Engineer: The target is a Nif11-like leader peptide family natural product precursor from Desulfovibrionaceae: MSWKEATRFIGDLQCDDNLANKVLNQRDAEAMALAAKKEGYKFSPKTLAETLTATVPESRLDDYYLEQVPGGGYFKRLFVLMKRSGWL

The starting nanobody, numbered sequentially along its chain, is: QVKLQESGGGLVQPGESLTLSCAVSVRISGRYLLGWYRQAPGKQREMVASILTELLIIYLDSVKGRFTVSRDNTKNTVKLQMNSLKPEDTAIYYCNALLFRRRGADEYWGQGTQVTVSS

Analyst: Every structure and effect on binding here is a computational prediction, not a measurement.

Engineer: The first candidate has L52P and F100M. Leu52 in CDR2 grazes target Thr7 and Gly11, and Phe100 in CDR3 rests against target Arg8. What happens?

Analyst: Predicted binding is reduced, and the nanobody has no reliable placement. Proline may distort CDR2, or methionine may cover the arginine less well than a flat ring.

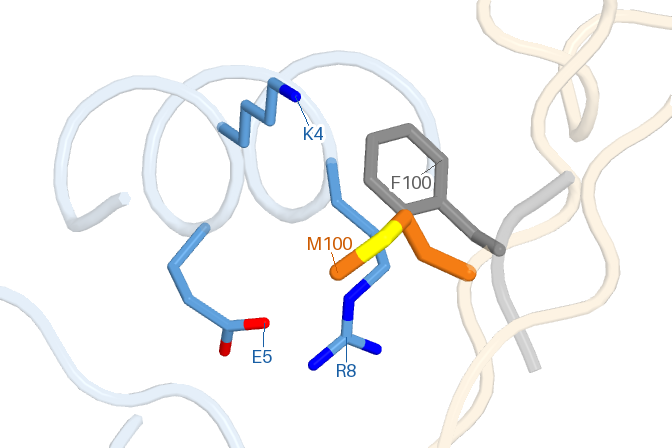
F100M near target Lys4, Glu5 and Arg8, with the old side chain gray, the new one orange and target residues blue. Only one of the repeated predictions is pictured each time, with dashes for its possible hydrogen bonds; the text counts only contacts that most of the models share.

Engineer: What about L52H with L98H? Leu52 has those light contacts, and Leu98 in CDR3 lies against target Lys4.

Analyst: That is a poorer predicted binder, with an uncertain pose. Either polar ring may fit badly in place of leucine.

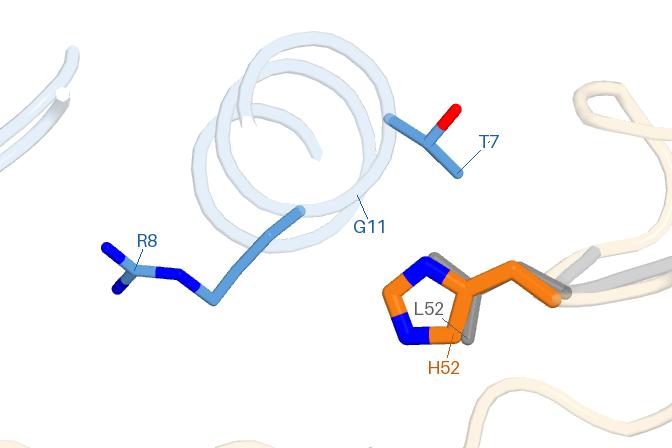
L52H near target Thr7, Arg8 and Gly11.

Engineer: Next are T53A and L55K in CDR2. Thr53 hydrogen-bonds to target Gln14, while Leu55 nestles among target Gln14, Tyr65, Leu66, Val69 and Phe75.

Analyst: Predicted affinity falls sharply, and no clear pose emerges. Alanine has no hydroxyl for the bond, and lysine brings charge to a largely hydrophobic patch. Both could hurt.

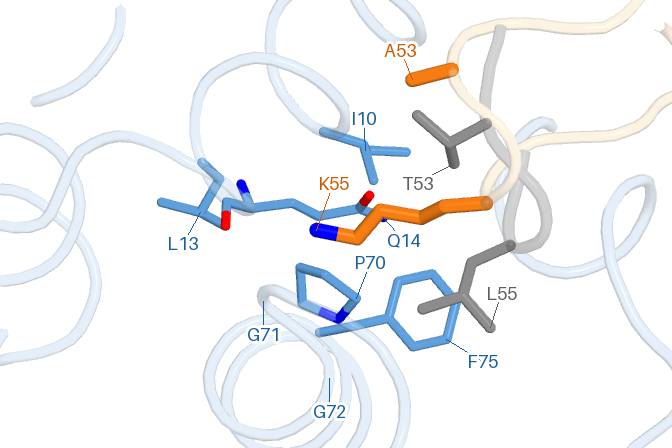
L55K and T53A overlaid on the parent pose, near target Ile10, Gln14 and Phe75.

Engineer: And L98W with E107Q? Both CDR3 residues meet target Lys4, Leu98 by packing and Glu107 through a salt bridge.

Analyst: The modelled interaction gets weaker, and its geometry is uncertain. Glutamine gives up the charge pairing, and tryptophan may crowd the lysine.

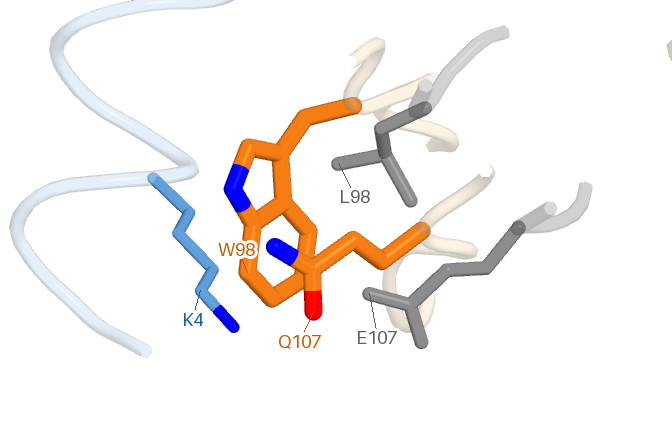
L98W and E107Q beside target Lys4.

Engineer: How do L33T and F100Y fare? Leu33 in CDR1 touches target Trp3 and Thr7, and Phe100 meets target Arg8.

Analyst: They give a predicted loss, without a dependable pose. Threonine probably covers less of the tryptophan, though tyrosine's added hydroxyl could also matter.

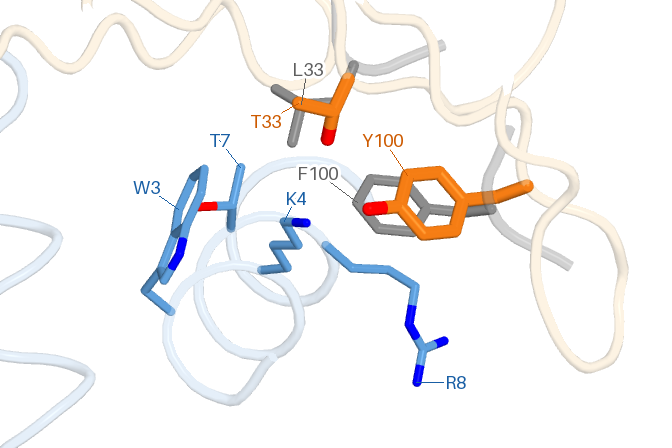
F100Y and L33T overlaid on the parent pose, near target Trp3, Thr7 and Arg8.

Engineer: Consider L56K with L98D. Leu56 in CDR2 sits against target Thr7 and Ile10, and Leu98 against target Lys4.

Analyst: Predicted binding is greatly reduced, with no settled placement. Burying lysine against isoleucine could be costly, but the aspartate's effect can't be separated here.

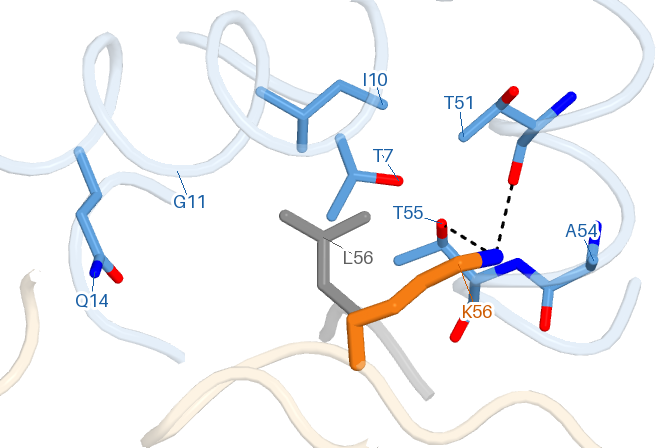
L56K near target Thr7, Ile10 and Thr55.

Engineer: Now L98D comes with T53N, changing the residue against target Lys4 and the one bonded to target Gln14.

Analyst: Predicted affinity rises sharply, and this becomes the parent sequence. Asn53 keeps the Gln14 bond, while Asp98 both packs against Lys4 and forms a salt bridge with it. Elsewhere, framework Tyr37 hydrogen-bonds to target Lys4, Ser50 meets target Trp3, and the backbone at Leu55 bonds to target Thr55, though Leu56 leaves target Thr7. The pair seems to seat the nanobody better. It also suggests lysine was the previous candidate's problem.

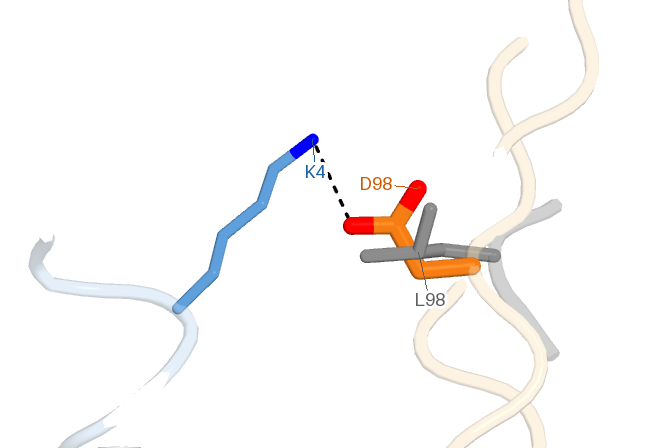
L98D beside target Lys4.

Engineer: What follows from Y32F and N53T? Tyr32 in CDR1 has no lasting target contact, and Asn53 bonds to target Gln14.

Analyst: The result is a poorer predicted binder. Phe32 makes no steady contact either, and Thr53 keeps the Gln14 bond. However, the backbone bonds from Leu55 and Ile57 to target Thr55 disappear, and Leu52 gains contact with target Thr7 as Phe100 loses it. Asparagine may help position CDR2.

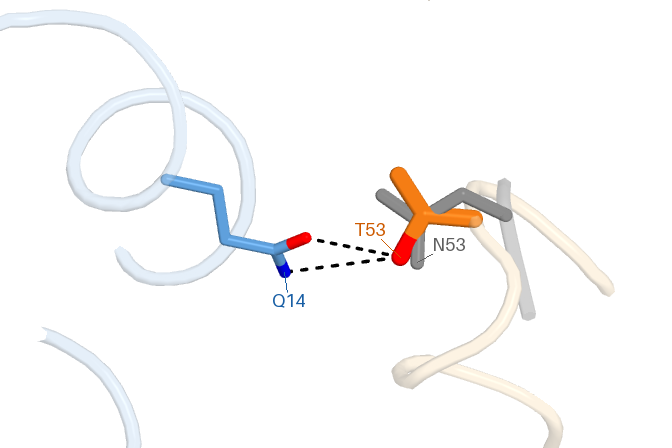
N53T beside target Gln14.

Engineer: Then E54K and R101H? Glu54 in CDR2 touches target Val69, and Arg101 in CDR3 has a backbone hydrogen bond with target Arg8.

Analyst: Predicted affinity falls. Both contacts survive, and Lys54 adds a backbone bond with target Tyr65, but Leu55 and Ile57 again lose their bonds to target Thr55. A shift in CDR2 may outweigh the added bond.

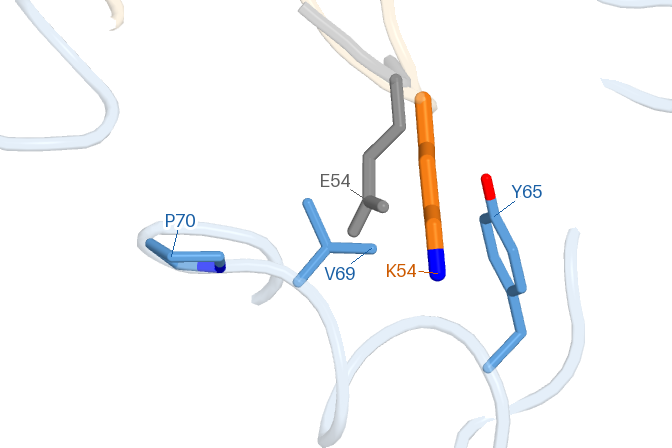
E54K near target Tyr65, Val69 and Pro70.

Engineer: Take L56F with I57V. Leu56 now packs against target Ile10 and Thr55, and Ile57 has that backbone bond to target Thr55.

Analyst: There is a large predicted loss, and the pose is unresolved. Phenylalanine may be too bulky here, or the shorter valine may support the loop less well.

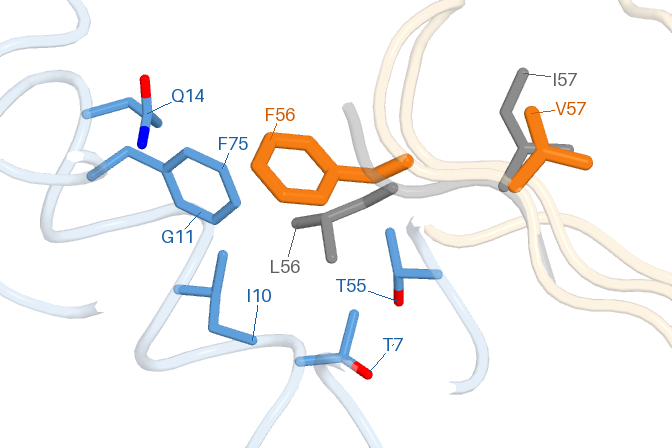
L56F and I57V near target Ile10, Gln14 and Thr55.

Engineer: What about I58F and L99N? Ile58 in CDR2 contacts target Trp3, Ala54 and Thr55, while Leu99 in CDR3 has no consistent partner.

Analyst: Predicted binding is improved, making this the parent sequence. Phe58 keeps those contacts and also reaches target Thr7 and Thr51, while Leu33 loses Thr7. The ring plausibly fills space between the target's helices. Asn99 has no steady contact, but an indirect contribution remains possible.

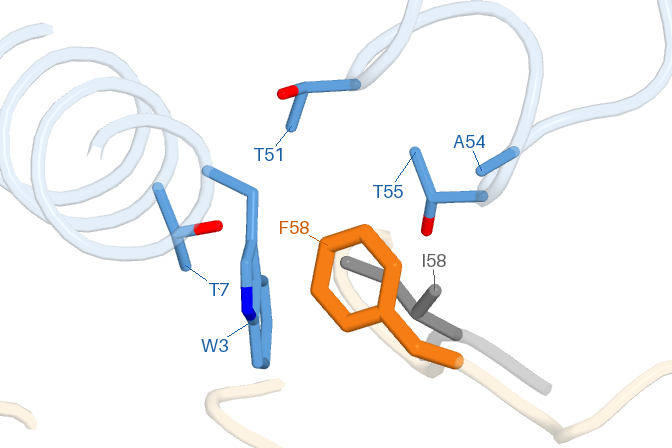
I58F among target Trp3, Thr7, Thr51, Ala54 and Thr55.

Engineer: Next come L55M and E107L. Leu55 has its backbone bond and packs against target Leu66, Val69 and Phe75. Glu107 pairs with target Lys4.

Analyst: The modelled interaction gets much weaker, with no trustworthy pose. Leucine can't form the salt bridge, and methionine may fit the hydrophobic patch less snugly.

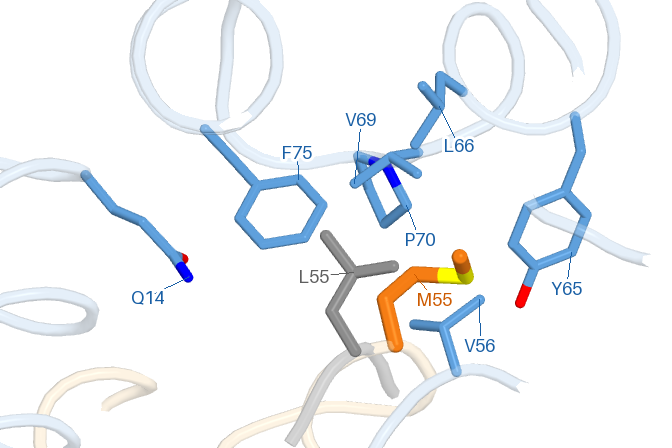
L55M near target Leu66, Val69 and Phe75.

Engineer: And L33Q with F58Y? Leu33 now touches target Trp3 and Lys4, and Phe58 lies between Trp3 and the helix bearing target Thr55.

Analyst: This is a far poorer predicted binder, and its placement is unclear. Both substitutions add polar groups around the tryptophan, which may be costly to bury.

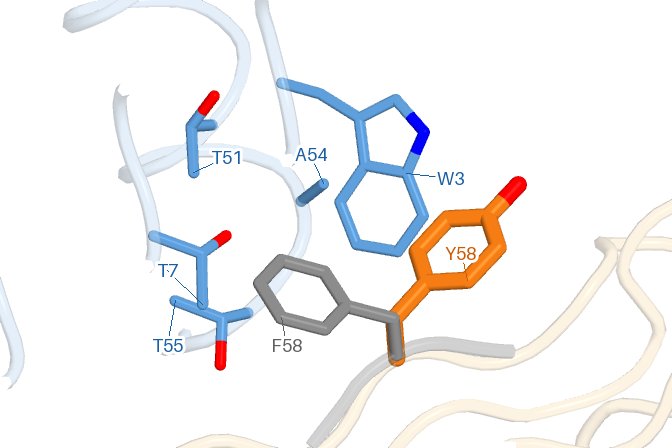
F58Y overlaid on the parent pose, near target Trp3, Thr51 and Thr55.

Engineer: Suppose Y32F comes with D98L. Tyr32 has no stable contact, and Asp98 packs and pairs with target Lys4.

Analyst: Predicted binding is essentially unchanged, and the parent sequence stays. Phe32 finds no partner. Leu98 packs against Lys4 without the salt bridge, and Leu33 loses its Lys4 contact. That bridge looks dispensable here, perhaps because Glu107 supplies another. With Y32F apparently tolerated, N53T becomes the likelier cause of the earlier predicted loss.

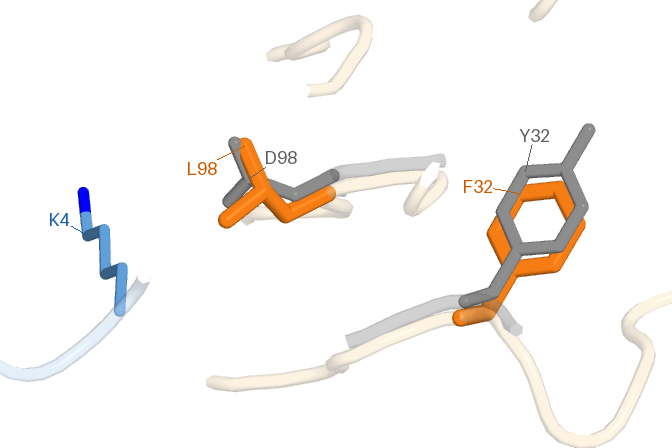
D98L and Y32F, with target Lys4.

Engineer: How about N53S and I57V? Asn53 bonds to target Gln14, and Ile57 through the backbone to target Thr55.

Analyst: Predicted affinity drops steeply. Val57 keeps the backbone bond, but Ser53 only brushes Gln14. Serine may be too short to hold it, although valine could contribute too.

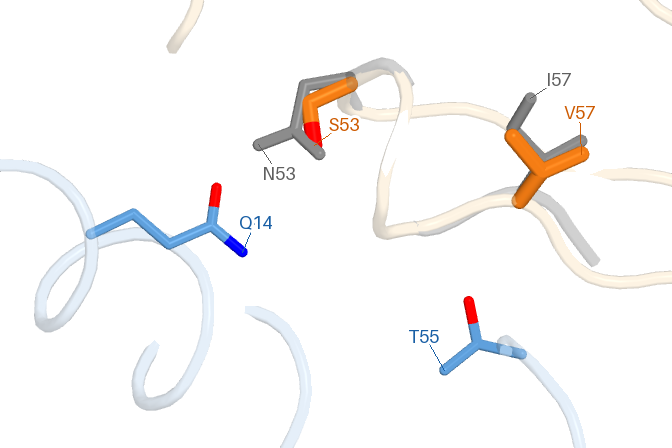
I57V and N53S near target Gln14 and Thr55.

Engineer: Now I57V is paired with F100G. Ile57 has the same bond, and Phe100 covers target Thr7 and Arg8.

Analyst: The predicted loss is large. Val57 again keeps its bond, while Gly100 scarcely reaches Arg8 and Asp98 stops packing against target Lys4. Removing the ring probably costs surface and loosens CDR3, but valine remains a suspect.

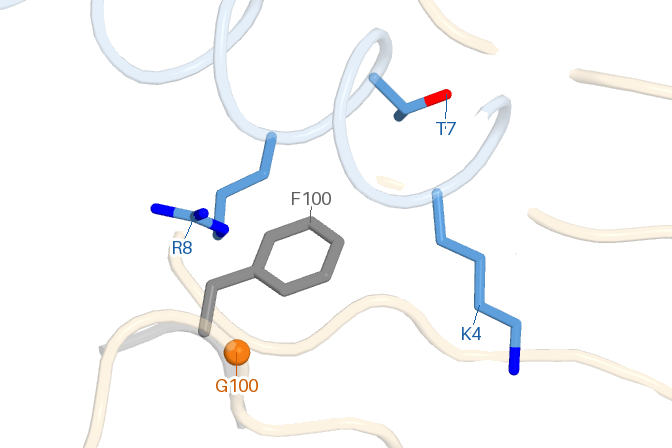
F100G near target Lys4, Thr7 and Arg8.

Engineer: What do N53Y and R101F do? Asn53 bonds to target Gln14, and Arg101 through the backbone to target Arg8.

Analyst: They make a much poorer predicted binder, lacking a convincing pose. Tyrosine may crowd Gln14, and phenylalanine removes a positive charge near the target's acidic Glu5 and Asp12.

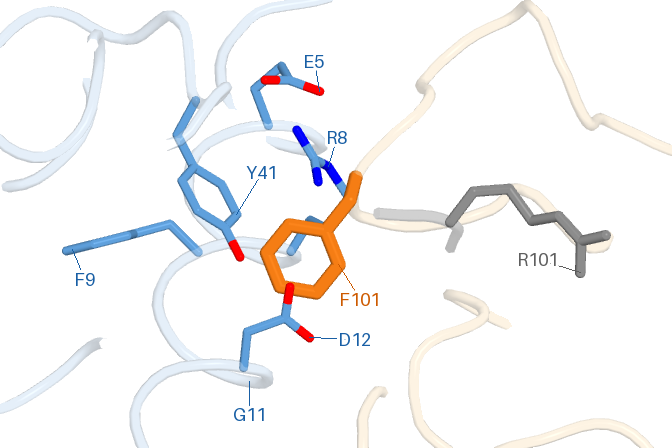
R101F overlaid on the parent pose, near target Glu5, Arg8 and Asp12.

Engineer: And N53S with L55I? These change the partner of target Gln14 and the leucine against target Leu66, Val69 and Phe75.

Analyst: Predicted binding is sharply reduced, and no pose is well supported. Serine may again fall short, and isoleucine's branch near the backbone may spoil the fit.

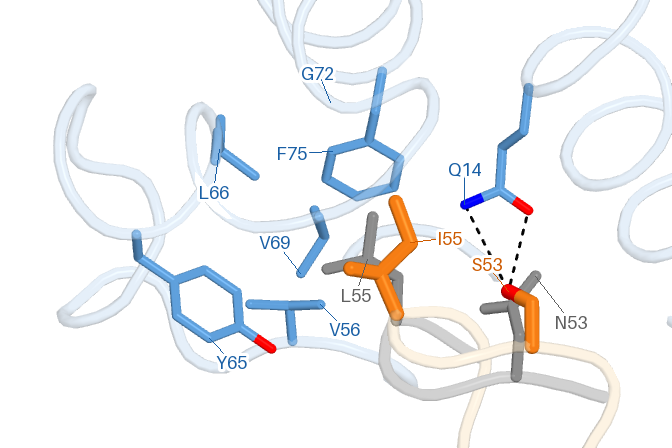
L55I and N53S near target Gln14, Leu66, Val69 and Phe75.

Engineer: Consider E54Y and F58L. Glu54 touches target Val69, and Phe58 spans target Trp3, Thr7, Thr51, Ala54 and Thr55.

Analyst: The modelled interaction weakens greatly. Tyr54 keeps Val69 and adds target Tyr65, but Leu58 retains only Ala54. Ile57 loses its backbone bond, and target Lys4 loses the Tyr37 bond and Asp98 packing. The missing ring is a likely cause, though tyrosine may share responsibility.

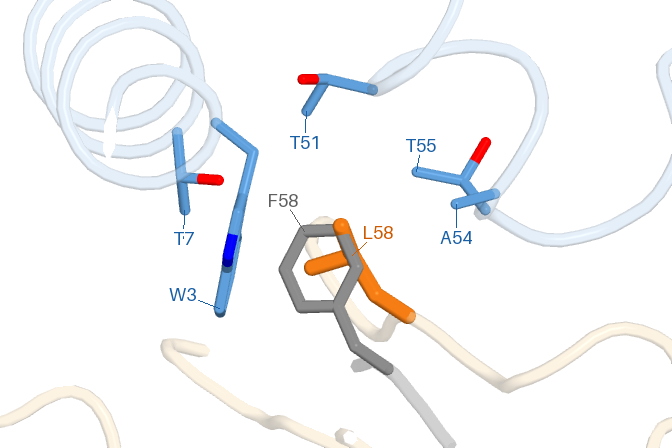
F58L among target Trp3, Thr7, Thr51, Ala54 and Thr55.

Engineer: Which design is best overall?

Analyst: The one carrying T53N, I58F, L98D and L99N. It is a far better predicted binder than the start, with a confidently modelled interface: QVKLQESGGGLVQPGESLTLSCAVSVRISGRYLLGWYRQAPGKQREMVASILNELLIFYLDSVKGRFTVSRDNTKNTVKLQMNSLKPEDTAIYYCNADNFRRRGADEYWGQGTQVTVSS

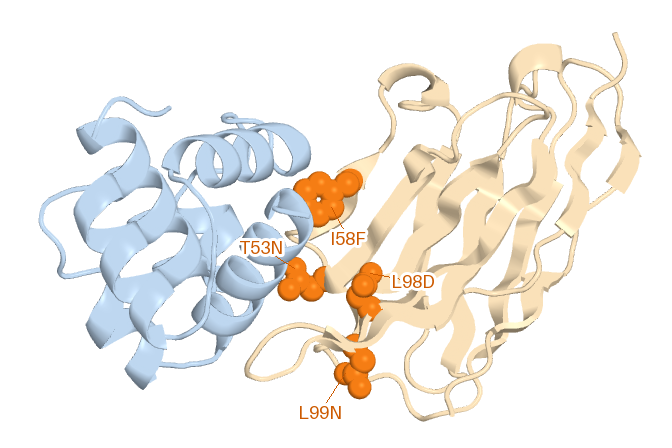
The final complex, with the target pale blue, the binder pale orange and side chains that differ from the start as orange spheres.

Engineer: So what does this target want from a binder?

Analyst: The predictions favor a closely fitted, largely hydrophobic CDR2: Leu55 against target Leu66, Val69 and Phe75, Leu56 against target Ile10, and Phe58 between target Trp3 and Thr55. Asn53 bonds to target Gln14, and positions 55 and 57 make backbone bonds to target Thr55.

Along the target's first helix, they favor nonpolar Leu33 on Trp3 and aromatic Phe100 on Thr7 and Arg8. Binder Tyr37 and Glu107 offer target Lys4 a hydrogen bond and a negative charge, while position 98 appears to accept aspartate or leucine. Binder Arg31 pairs with target Asp12, and Arg101 and Arg102 make backbone bonds with target Arg8.

They argue against lysine at 55 or 56, added polarity around target Trp3, serine or tyrosine at 53, smaller side chains at 58 or 100, and removing the charge at 107. Even conservative changes at 55 and 57 accompany large predicted losses. Because every substitution comes paired with another, these preferences for individual positions remain inferences.